Side-chain swaps in a minibinder against methylmalonyl-CoA epimerase

The target was bacterial methylmalonyl-CoA epimerase.

Target sequence: MITALDHIAIAVPDLEKSIKRFMDDFGLTFDGTEDVIAAKTSTAFFPVPPTNIELVHPLNGDGPIAGYLEKKGGGLHHLCFRSDNIEEDVERLTAKGYQFLGDAPSPGAHGSKVIFIHPKSCDGVLIEINQPADSH

Starting binder sequence: SSLSIRYVEDLEDQLRRIAREFDPNAEVKIAVMEKGDWIGLMVDIFTDEDIGYVYHPFPKTQVTPEGLREVMRKVEEGVRAELQ

Here is the predicted structure of the unmutated complex.
Amino acid sequence: MITALDHIAIAVPDLEKSIKRFMDDFGLTFDGTEDVIAAKTSTAFFPVPPTNIELVHPLNGDGPIAGYLEKKGGGLHHLCFRSDNIEEDVERLTAKGYQFLGDAPSPGAHGSKVIFIHPKSCDGVLIEINQPADSH
Amino acid sequence: SSLSIRYVEDLEDQLRRIAREFDPNAEVKIAVMEKGDWIGLMVDIFTDEDIGYVYHPFPKTQVTPEGLREVMRKVEEGVRAELQ
């Protein structure tokens, strides 16, 4: 079942300026940046319990986020829902006619499982489903 | 990385050529995600009308000359299906 909103990812054209906006103007706690060279993405983290805001920006000016910014200028990139049983959720949503990116959940960060729903199933919104590892 | 920069660039160029059969202004960008024994290719296709998406996960054991040719074939099929 979907149990929470795990995060909202926002594509931003100027990462430093957006970090200052969220930290200084909105008063949110900045929790650092992570670079993923293979995905060509730099991500800034702002916890807003029980969820997170992720600001995403191209690493070195290339990659999918660069393409998104060129086409859209910036904005909400995707939502991620948290699941307690991703395989059951995928089976149920597939039976309802939802299209997924890939045939089955894939490994994600920290032992999680992830899958994306095709935006055409969700009024143009890219939705990720994430099942965290059972670490507790 | 388990995938060479050249392989990913060649794949991106080939997918762009395919996408441009459907939209001459199409752009293609690939993100590579590596987790444990798996590699995931997220392919974003930017057309004049919208953004297309193809995702292809495969095991790291498929990183061989023959295996990577099959990955390219599967992702090419995915791009054509996405844009039809």
């Amino acid at each position: 079942m979907i149990t929470a909103l795990d995060h909202i990812a926002i594509a931003v054209p100027d990462l430093e300026k957006s970090i200052k906006r969220f930290m200084d103007d909105f008063g949110l706690t900045f929790d650092g940046t992570e670079d993923v060279i293979a995905a060509k993405t730099s991500t800034a983290f702002f916890p807003v319990p029980p969820t997170n805001i992720e600001l995403v920006h191209p690493l070195n000016g290339d990659g999918p986020i660069a393409g998104y910014l060129e086409k859209k200028g910036g904005g909400l990139h995707h939502l991620c829902f948290r699941s307690d049983n991703i395989e059951e959720d995928v089976e149920r949503l597939t039976a309802k006619g939802y299209q997924f990116l890939g045939d089955a959940p894939s490994p994600g960060a920290h032992g999680s499982k992830v899958i994306f729903i095709h935006p055409k199933s969700c009024d143009g919104v890219l939705i990720e489903i994430n099942q965290p590892a059972d670490s507790h | 990385s388990s995938l060479s920069i050249r392989y990913v660039e060649d794949l991106e160029d080939q997918l762009r050529r395919i996408a441009r059969e459907f939209d001459p202004n199409a752009e293609v960008k690939i993100a590579v995600m590596e987790k444990g024994d798996w590699i995931g290719l997220m392919v974003d296709i930017f057309t004049d009308e919208d953004i297309g998406y193809v995702y292809h996960p495969f095991p790291k054991t498929q990183v061989t000359p023959e295996g990577l040719r099959e990955v390219m074939r599967k992702v090419e099929e995915g791009v054509r299906a996405e844009l039809q």

All structures and binding changes described here were predicted by a computational model, not observed in experiments.

In trial 1, F46Y/I51E was predicted to weaken binding greatly relative to the starting design. Binder Phe46 had rested against target Gly67, Tyr68 and Lys71, with binder Ile51 sharing the latter two. The variant could not be placed reliably, perhaps because a hydroxyl and a carboxylate are costly to bury against this target helix.

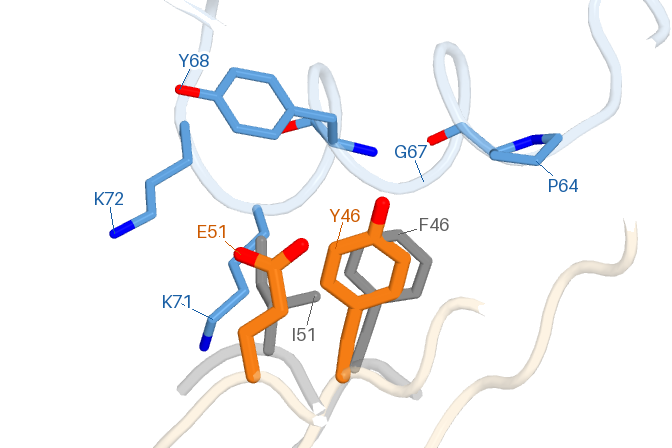
F46Y/I51E laid onto the earlier pose near target Tyr68 and Lys71, with old side chains gray, new ones orange and target residues blue. The close-ups each come from a single predicted structure, whose polar contacts are dashed; the text goes by what most predictions agree on, which may be fewer bonds.

In trial 2, E12D/F46T was strongly disfavored by the calculation, and no dependable binding position emerged. Binder Glu12 had made no stable target contact, so the likelier cause was the exchange of the Phe46 ring for a small, branched threonine.

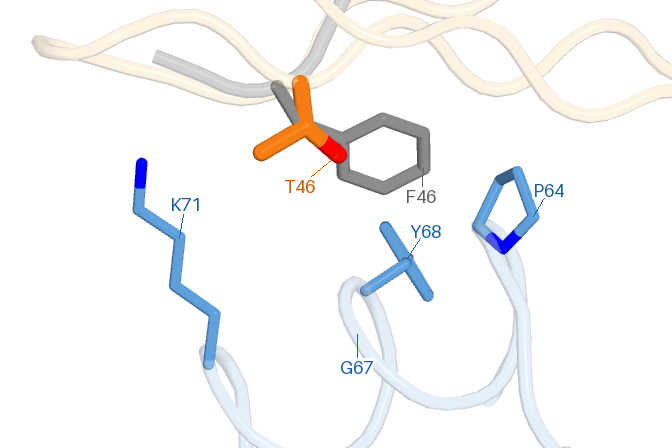
F46T beside target Gly67, Tyr68 and Lys71.

Trial 3, F46N/E49D, was expected to hurt, and its placement was also uncertain. Binder Glu49 had only grazed target Lys71 from a loop, which again pointed to position 46, where a polar amide probably replaced the phenyl ring poorly.

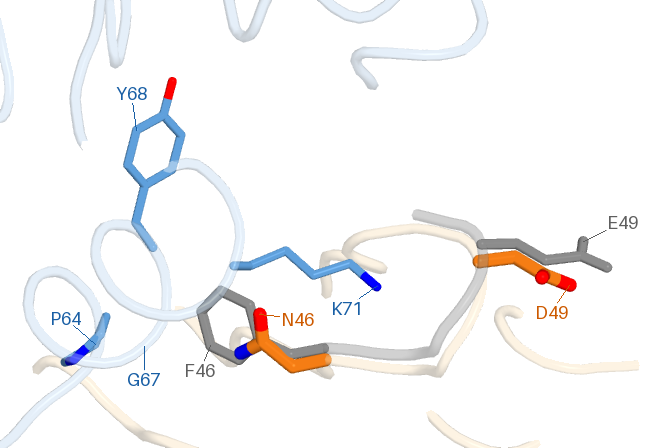
F46N/E49D beside target Gly67, Tyr68 and Lys71.

In trial 4, S4N/K35Y was predicted to be highly beneficial and became the working design. On the binder's first strand, Lys35 had lain against target Pro107 and Gly108, and tyrosine extended this contact to Ala109. A flat ring plausibly suited this stretch, where small residues leave the backbone accessible. Position 4 stayed out of the interface, making Tyr35 the likelier contributor, although it was not tested alone. Elsewhere, binder Phe46 gained target Pro64, and binder Tyr55 traded a hydrogen bond to target Ser106 for packing against Phe116.

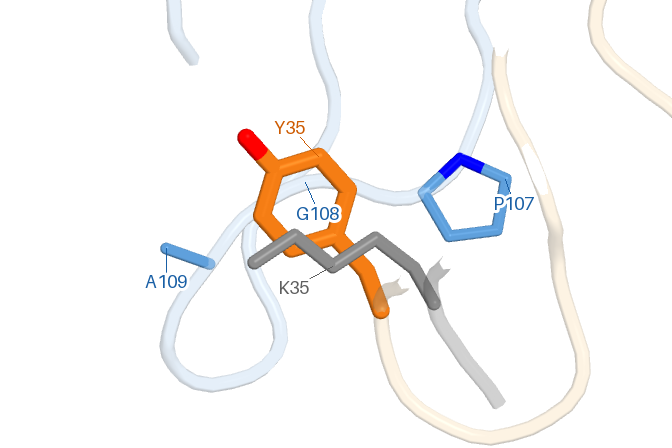
K35Y beside target Pro107, Gly108 and Ala109.

With K29Y/W38Y in trial 5, predicted binding was essentially unchanged, and the swaps were not kept. Binder position 29 lost its salt bridge to target Asp62 but reached Gly67, while binder Tyr38 met target Pro107 as tryptophan had. Binder Ala31 and Phe46 both lost target Pro64. The gains and losses may have offset each other.

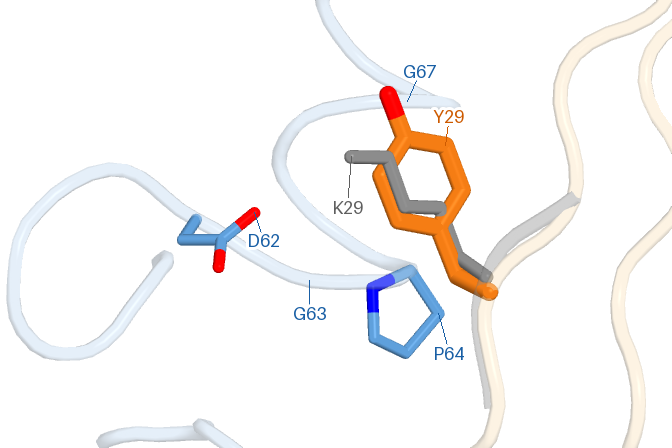
K29Y near target Asp62, Pro64 and Gly67.

In trial 6, Y35W/D50H/I51V was predicted to be strongly deleterious. Despite its larger ring, binder Trp35 lost target Pro107. Shortening binder Ile51 to valine gave up target Tyr68 and Lys72, while position 50 remained peripheral. Thinner packing at two separate patches could account for the result.

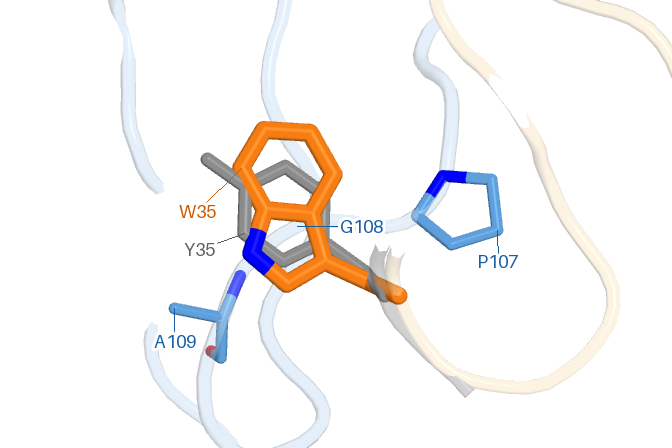
Y35W beside target Pro107, Gly108 and Ala109.

Predicted binding was reduced by K29M/M42E in trial 7. Binder Met29 could not form the salt bridge to target Asp62. On the binder's second strand, Met42 had packed against target Leu101 and Phe116, but glutamate engaged neither, and binder Tyr55 also lost Phe116. A charged group was probably a poor match for this hydrophobic patch.

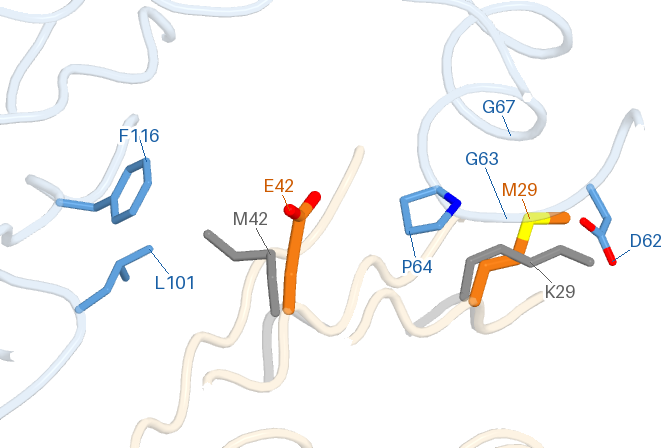
K29M/M42E with target Asp62, Pro64, Leu101 and Phe116.

In trial 8, G40S/P57S/G78K was predicted to strengthen binding, and all three swaps joined the working design. On the binder's third strand, Pro57 had simply rested against target Ser106, whereas serine formed a hydrogen bond to it, and binder Tyr55 regained its own bond to the same residue. Binder Ser40 brushed target Ser106 and Pro107, and binder Lys78 made no lasting contact. The polar pairing around Ser106 offered a plausible explanation, though the swaps were not separated.

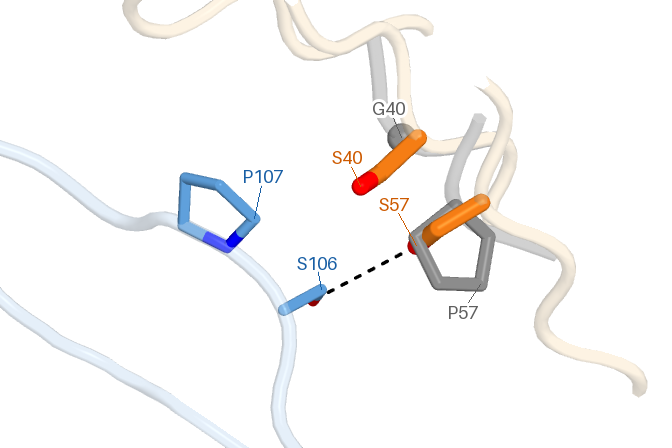
P57S and G40S near target Ser106 and Pro107.

Trial 9, Y35R/E82D, was expected to hurt considerably. Binder Arg35 kept target Pro107 but lost Gly108 and Ala109. On the binder's second helix, Asp82 retained a hydrogen bond to target His118 and added a backbone-mediated bond with Lys120, but no longer packed against the histidine. Other losses, including binder Met42 against target Phe116, suggested a wider loosening of the interface.

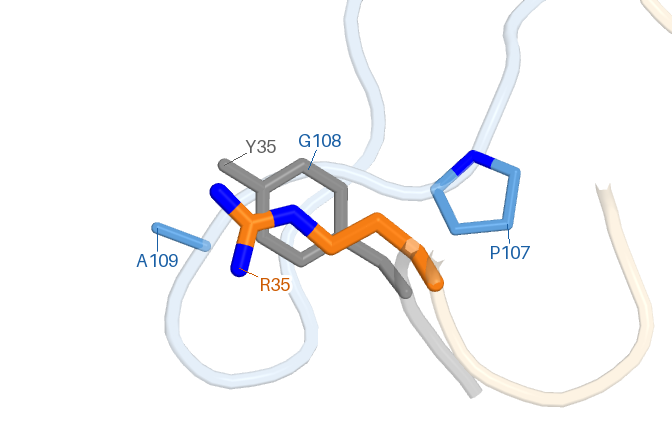
Y35R beside target Pro107, Gly108 and Ala109.

The calculation strongly disfavored Y35R/F46Y in trial 10. Without a reliable model of the complex, the new contacts could not be assigned. Both swaps had appeared in earlier disfavored variants, and the result was consistent with the site around target Gly67 and Tyr68 tolerating even an added hydroxyl poorly.

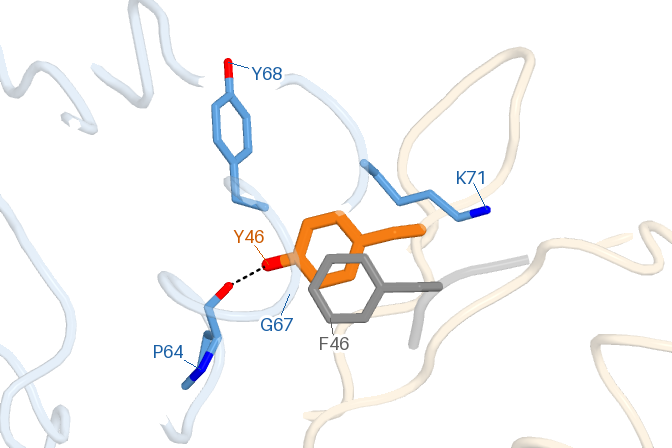
F46Y among target Pro64, Gly67, Tyr68 and Lys71.

In trial 11, K29G/I51L sharply reduced predicted binding. Glycine at binder position 29 removed both the salt bridge to target Asp62 and most of the packing along Gly63 and Pro64, and it may also have destabilized the strand. Binder Leu51 kept target Tyr68 but lost Lys71, suggesting that side-chain shape mattered there as well as hydrophobicity.

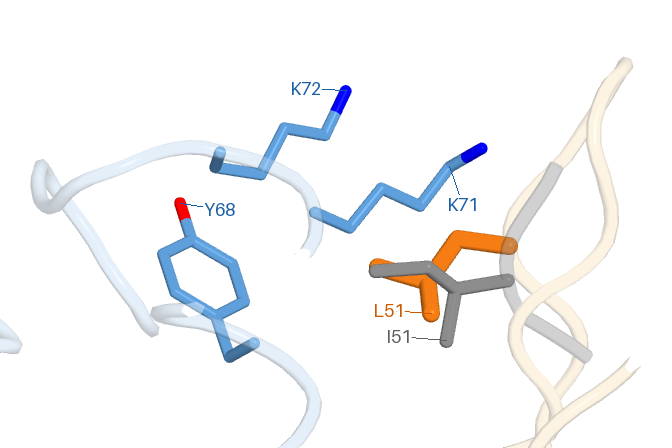
I51L near target Tyr68, Lys71 and Lys72.

In trial 12, Y35R/W38Y/M72F was predicted to be deleterious. This time binder Arg35 spanned target Pro107 through Ala109, binder Tyr38 still met Pro107, and position 72 stayed out of the interface. The contacts therefore did not explain the decline.

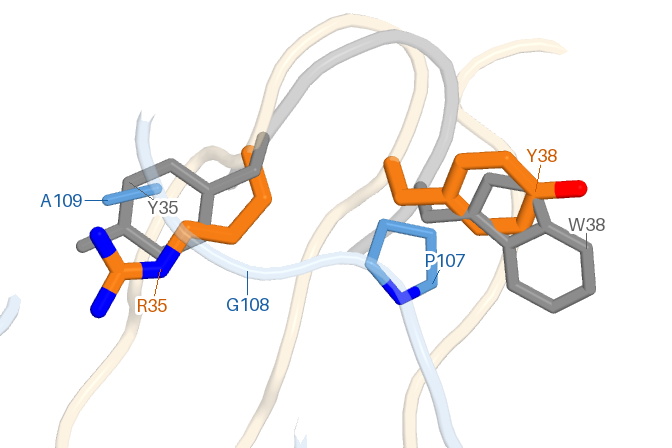
Y35R and W38Y beside target Pro107, Gly108 and Ala109.

Trial 13, Y35K/S57P, restored two starting residues and was predicted to weaken binding greatly. Binder Lys35 touched target Gly108 and Ala109 but not Pro107, and binder Pro57 gave up the hydrogen bond to target Ser106. Since the other adopted swaps were still present, this supported Tyr35, Ser57 or both as sources of the earlier gains.

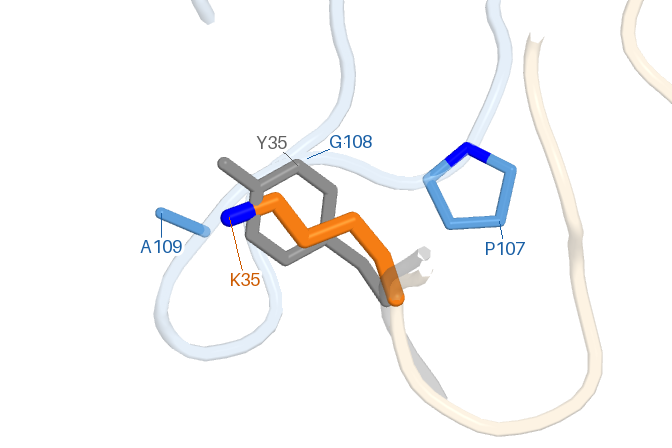
Y35K beside target Pro107, Gly108 and Ala109.

With D44W/Y55I in trial 14, predicted binding was much reduced. Binder Trp44 reached beyond target Pro64 to His77 and Leu126, but binder Tyr53 lost Leu126, possibly crowded out by the indole. Binder Ile55 kept the hydrophobic contacts with target Leu101 and Phe116 but had no hydroxyl for Ser106. The added bulk brought new contacts without a better overall prediction.

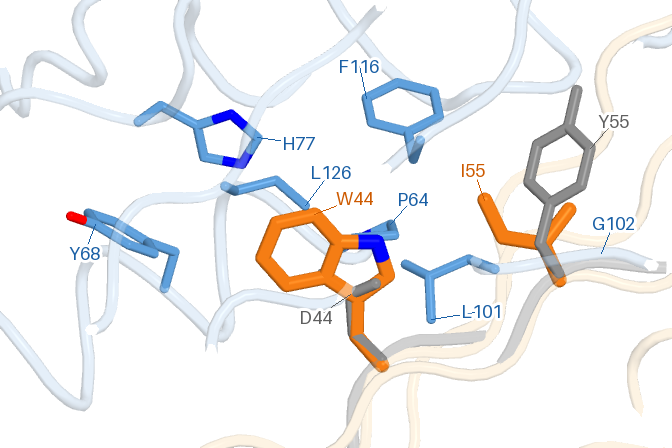
D44W/Y55I with target Pro64, His77, Leu101, Phe116 and Leu126.

In trial 15, K29I/Y35T/M42I was strongly disfavored by the calculation, which left the binding position unresolved. These binder sites had engaged target Asp62, the Pro107 stretch and the Leu101 patch, respectively. Beta-branched residues generally suit strands, but these may have lacked the reach, and at position 29 the charge, of those they replaced.

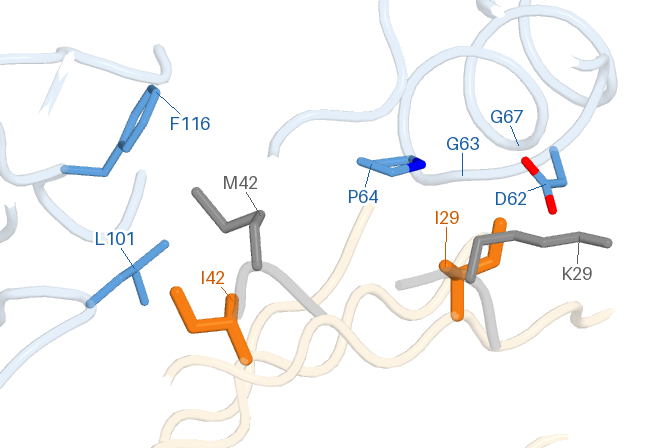
K29I and M42I with target Asp62, Pro64, Leu101 and Phe116.

Trial 16, A31G/Y55E/S57N, was expected to hurt. Binder Gly31 only skimmed target Ala39 and Pro64, where the alanine had packed. Binder Glu55 kept target Leu101 but lost Phe116, and neither it nor binder Asn57 formed a hydrogen bond to target Ser106. Lost packing and lost polar pairing could both have contributed.

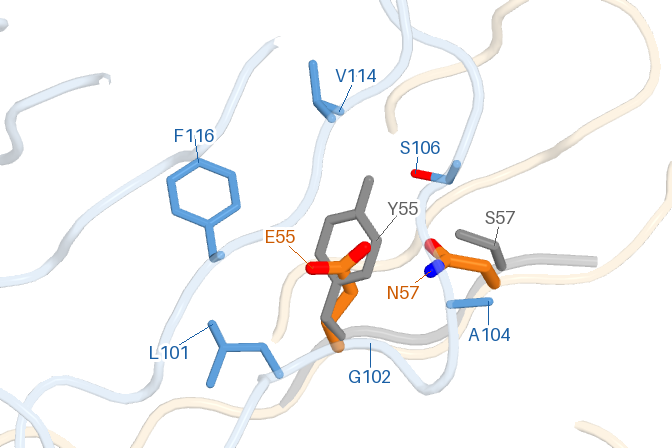
Y55E and S57N near target Leu101, Ser106 and Phe116.

In trial 17, I30A/Y55F/E82A was predicted to weaken binding. Binder Phe55 preserved the ring packing but not the hydrogen bond to target Ser106, and binder Ala82 no longer engaged target His118. Target Lys40 gained a backbone hydrogen bond with binder Ala30 and a salt bridge with binder Glu12, but these apparently did not compensate.

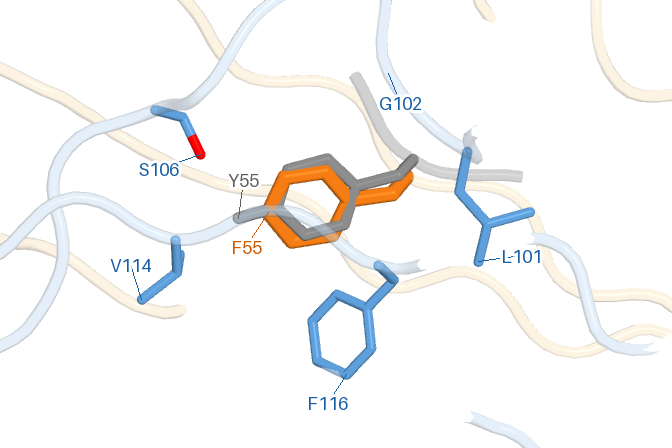
Y55F near target Leu101, Ser106 and Phe116.

The best design overall was the working design from trial 8, carrying S4N/K35Y/G40S/P57S/G78K. Its predicted binding was greatly improved over the start, and its interface was modelled with confidence.

Final binder sequence: SSLNIRYVEDLEDQLRRIAREFDPNAEVKIAVMEYGDWISLMVDIFTDEDIGYVYHSFPKTQVTPEGLREVMRKVEEKVRAELQ

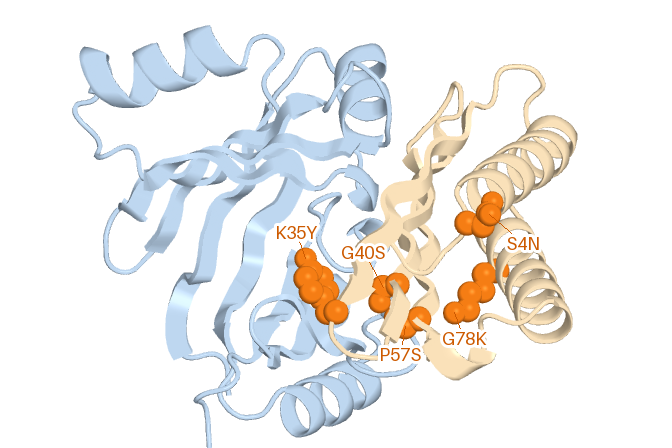
The whole final complex, with the target pale blue, the binder pale orange and side chains that differ from the start as orange spheres.

Taken together, the predictions favored a binder sheet that covered several target patches, although swaps were always combined and preferences at single positions remained inferences. The target helix spanning Pro64 to Lys71 was best matched by phenylalanine at binder position 46 and isoleucine at 51. The hydrophobic surface around target Leu101, Phe116 and Leu126 was covered by binder Met42, Tyr53 and Tyr55. Along the target strand, the predictions favored tyrosine at binder position 35 over Pro107 to Ala109, an aromatic residue at binder position 38, and hydroxyls at binder positions 55 and 57 to pair with Ser106.

Around these patches, binder Ala31 fitted against target Ala39 and Pro64, the backbone of binder Val32 paired with target Ala38 and Ala39, and binder Glu82 bonded to target His118. Binder Lys29 supplied a salt bridge to target Asp62, though a variant with tyrosine there was predicted to be neutral. The calculation disfavored variants that made binder position 46 more polar, placed a carboxylate at 42 or 55, replaced Tyr35 or Ile51 even with close relatives, put a bulky ring at 44, or shortened Glu82.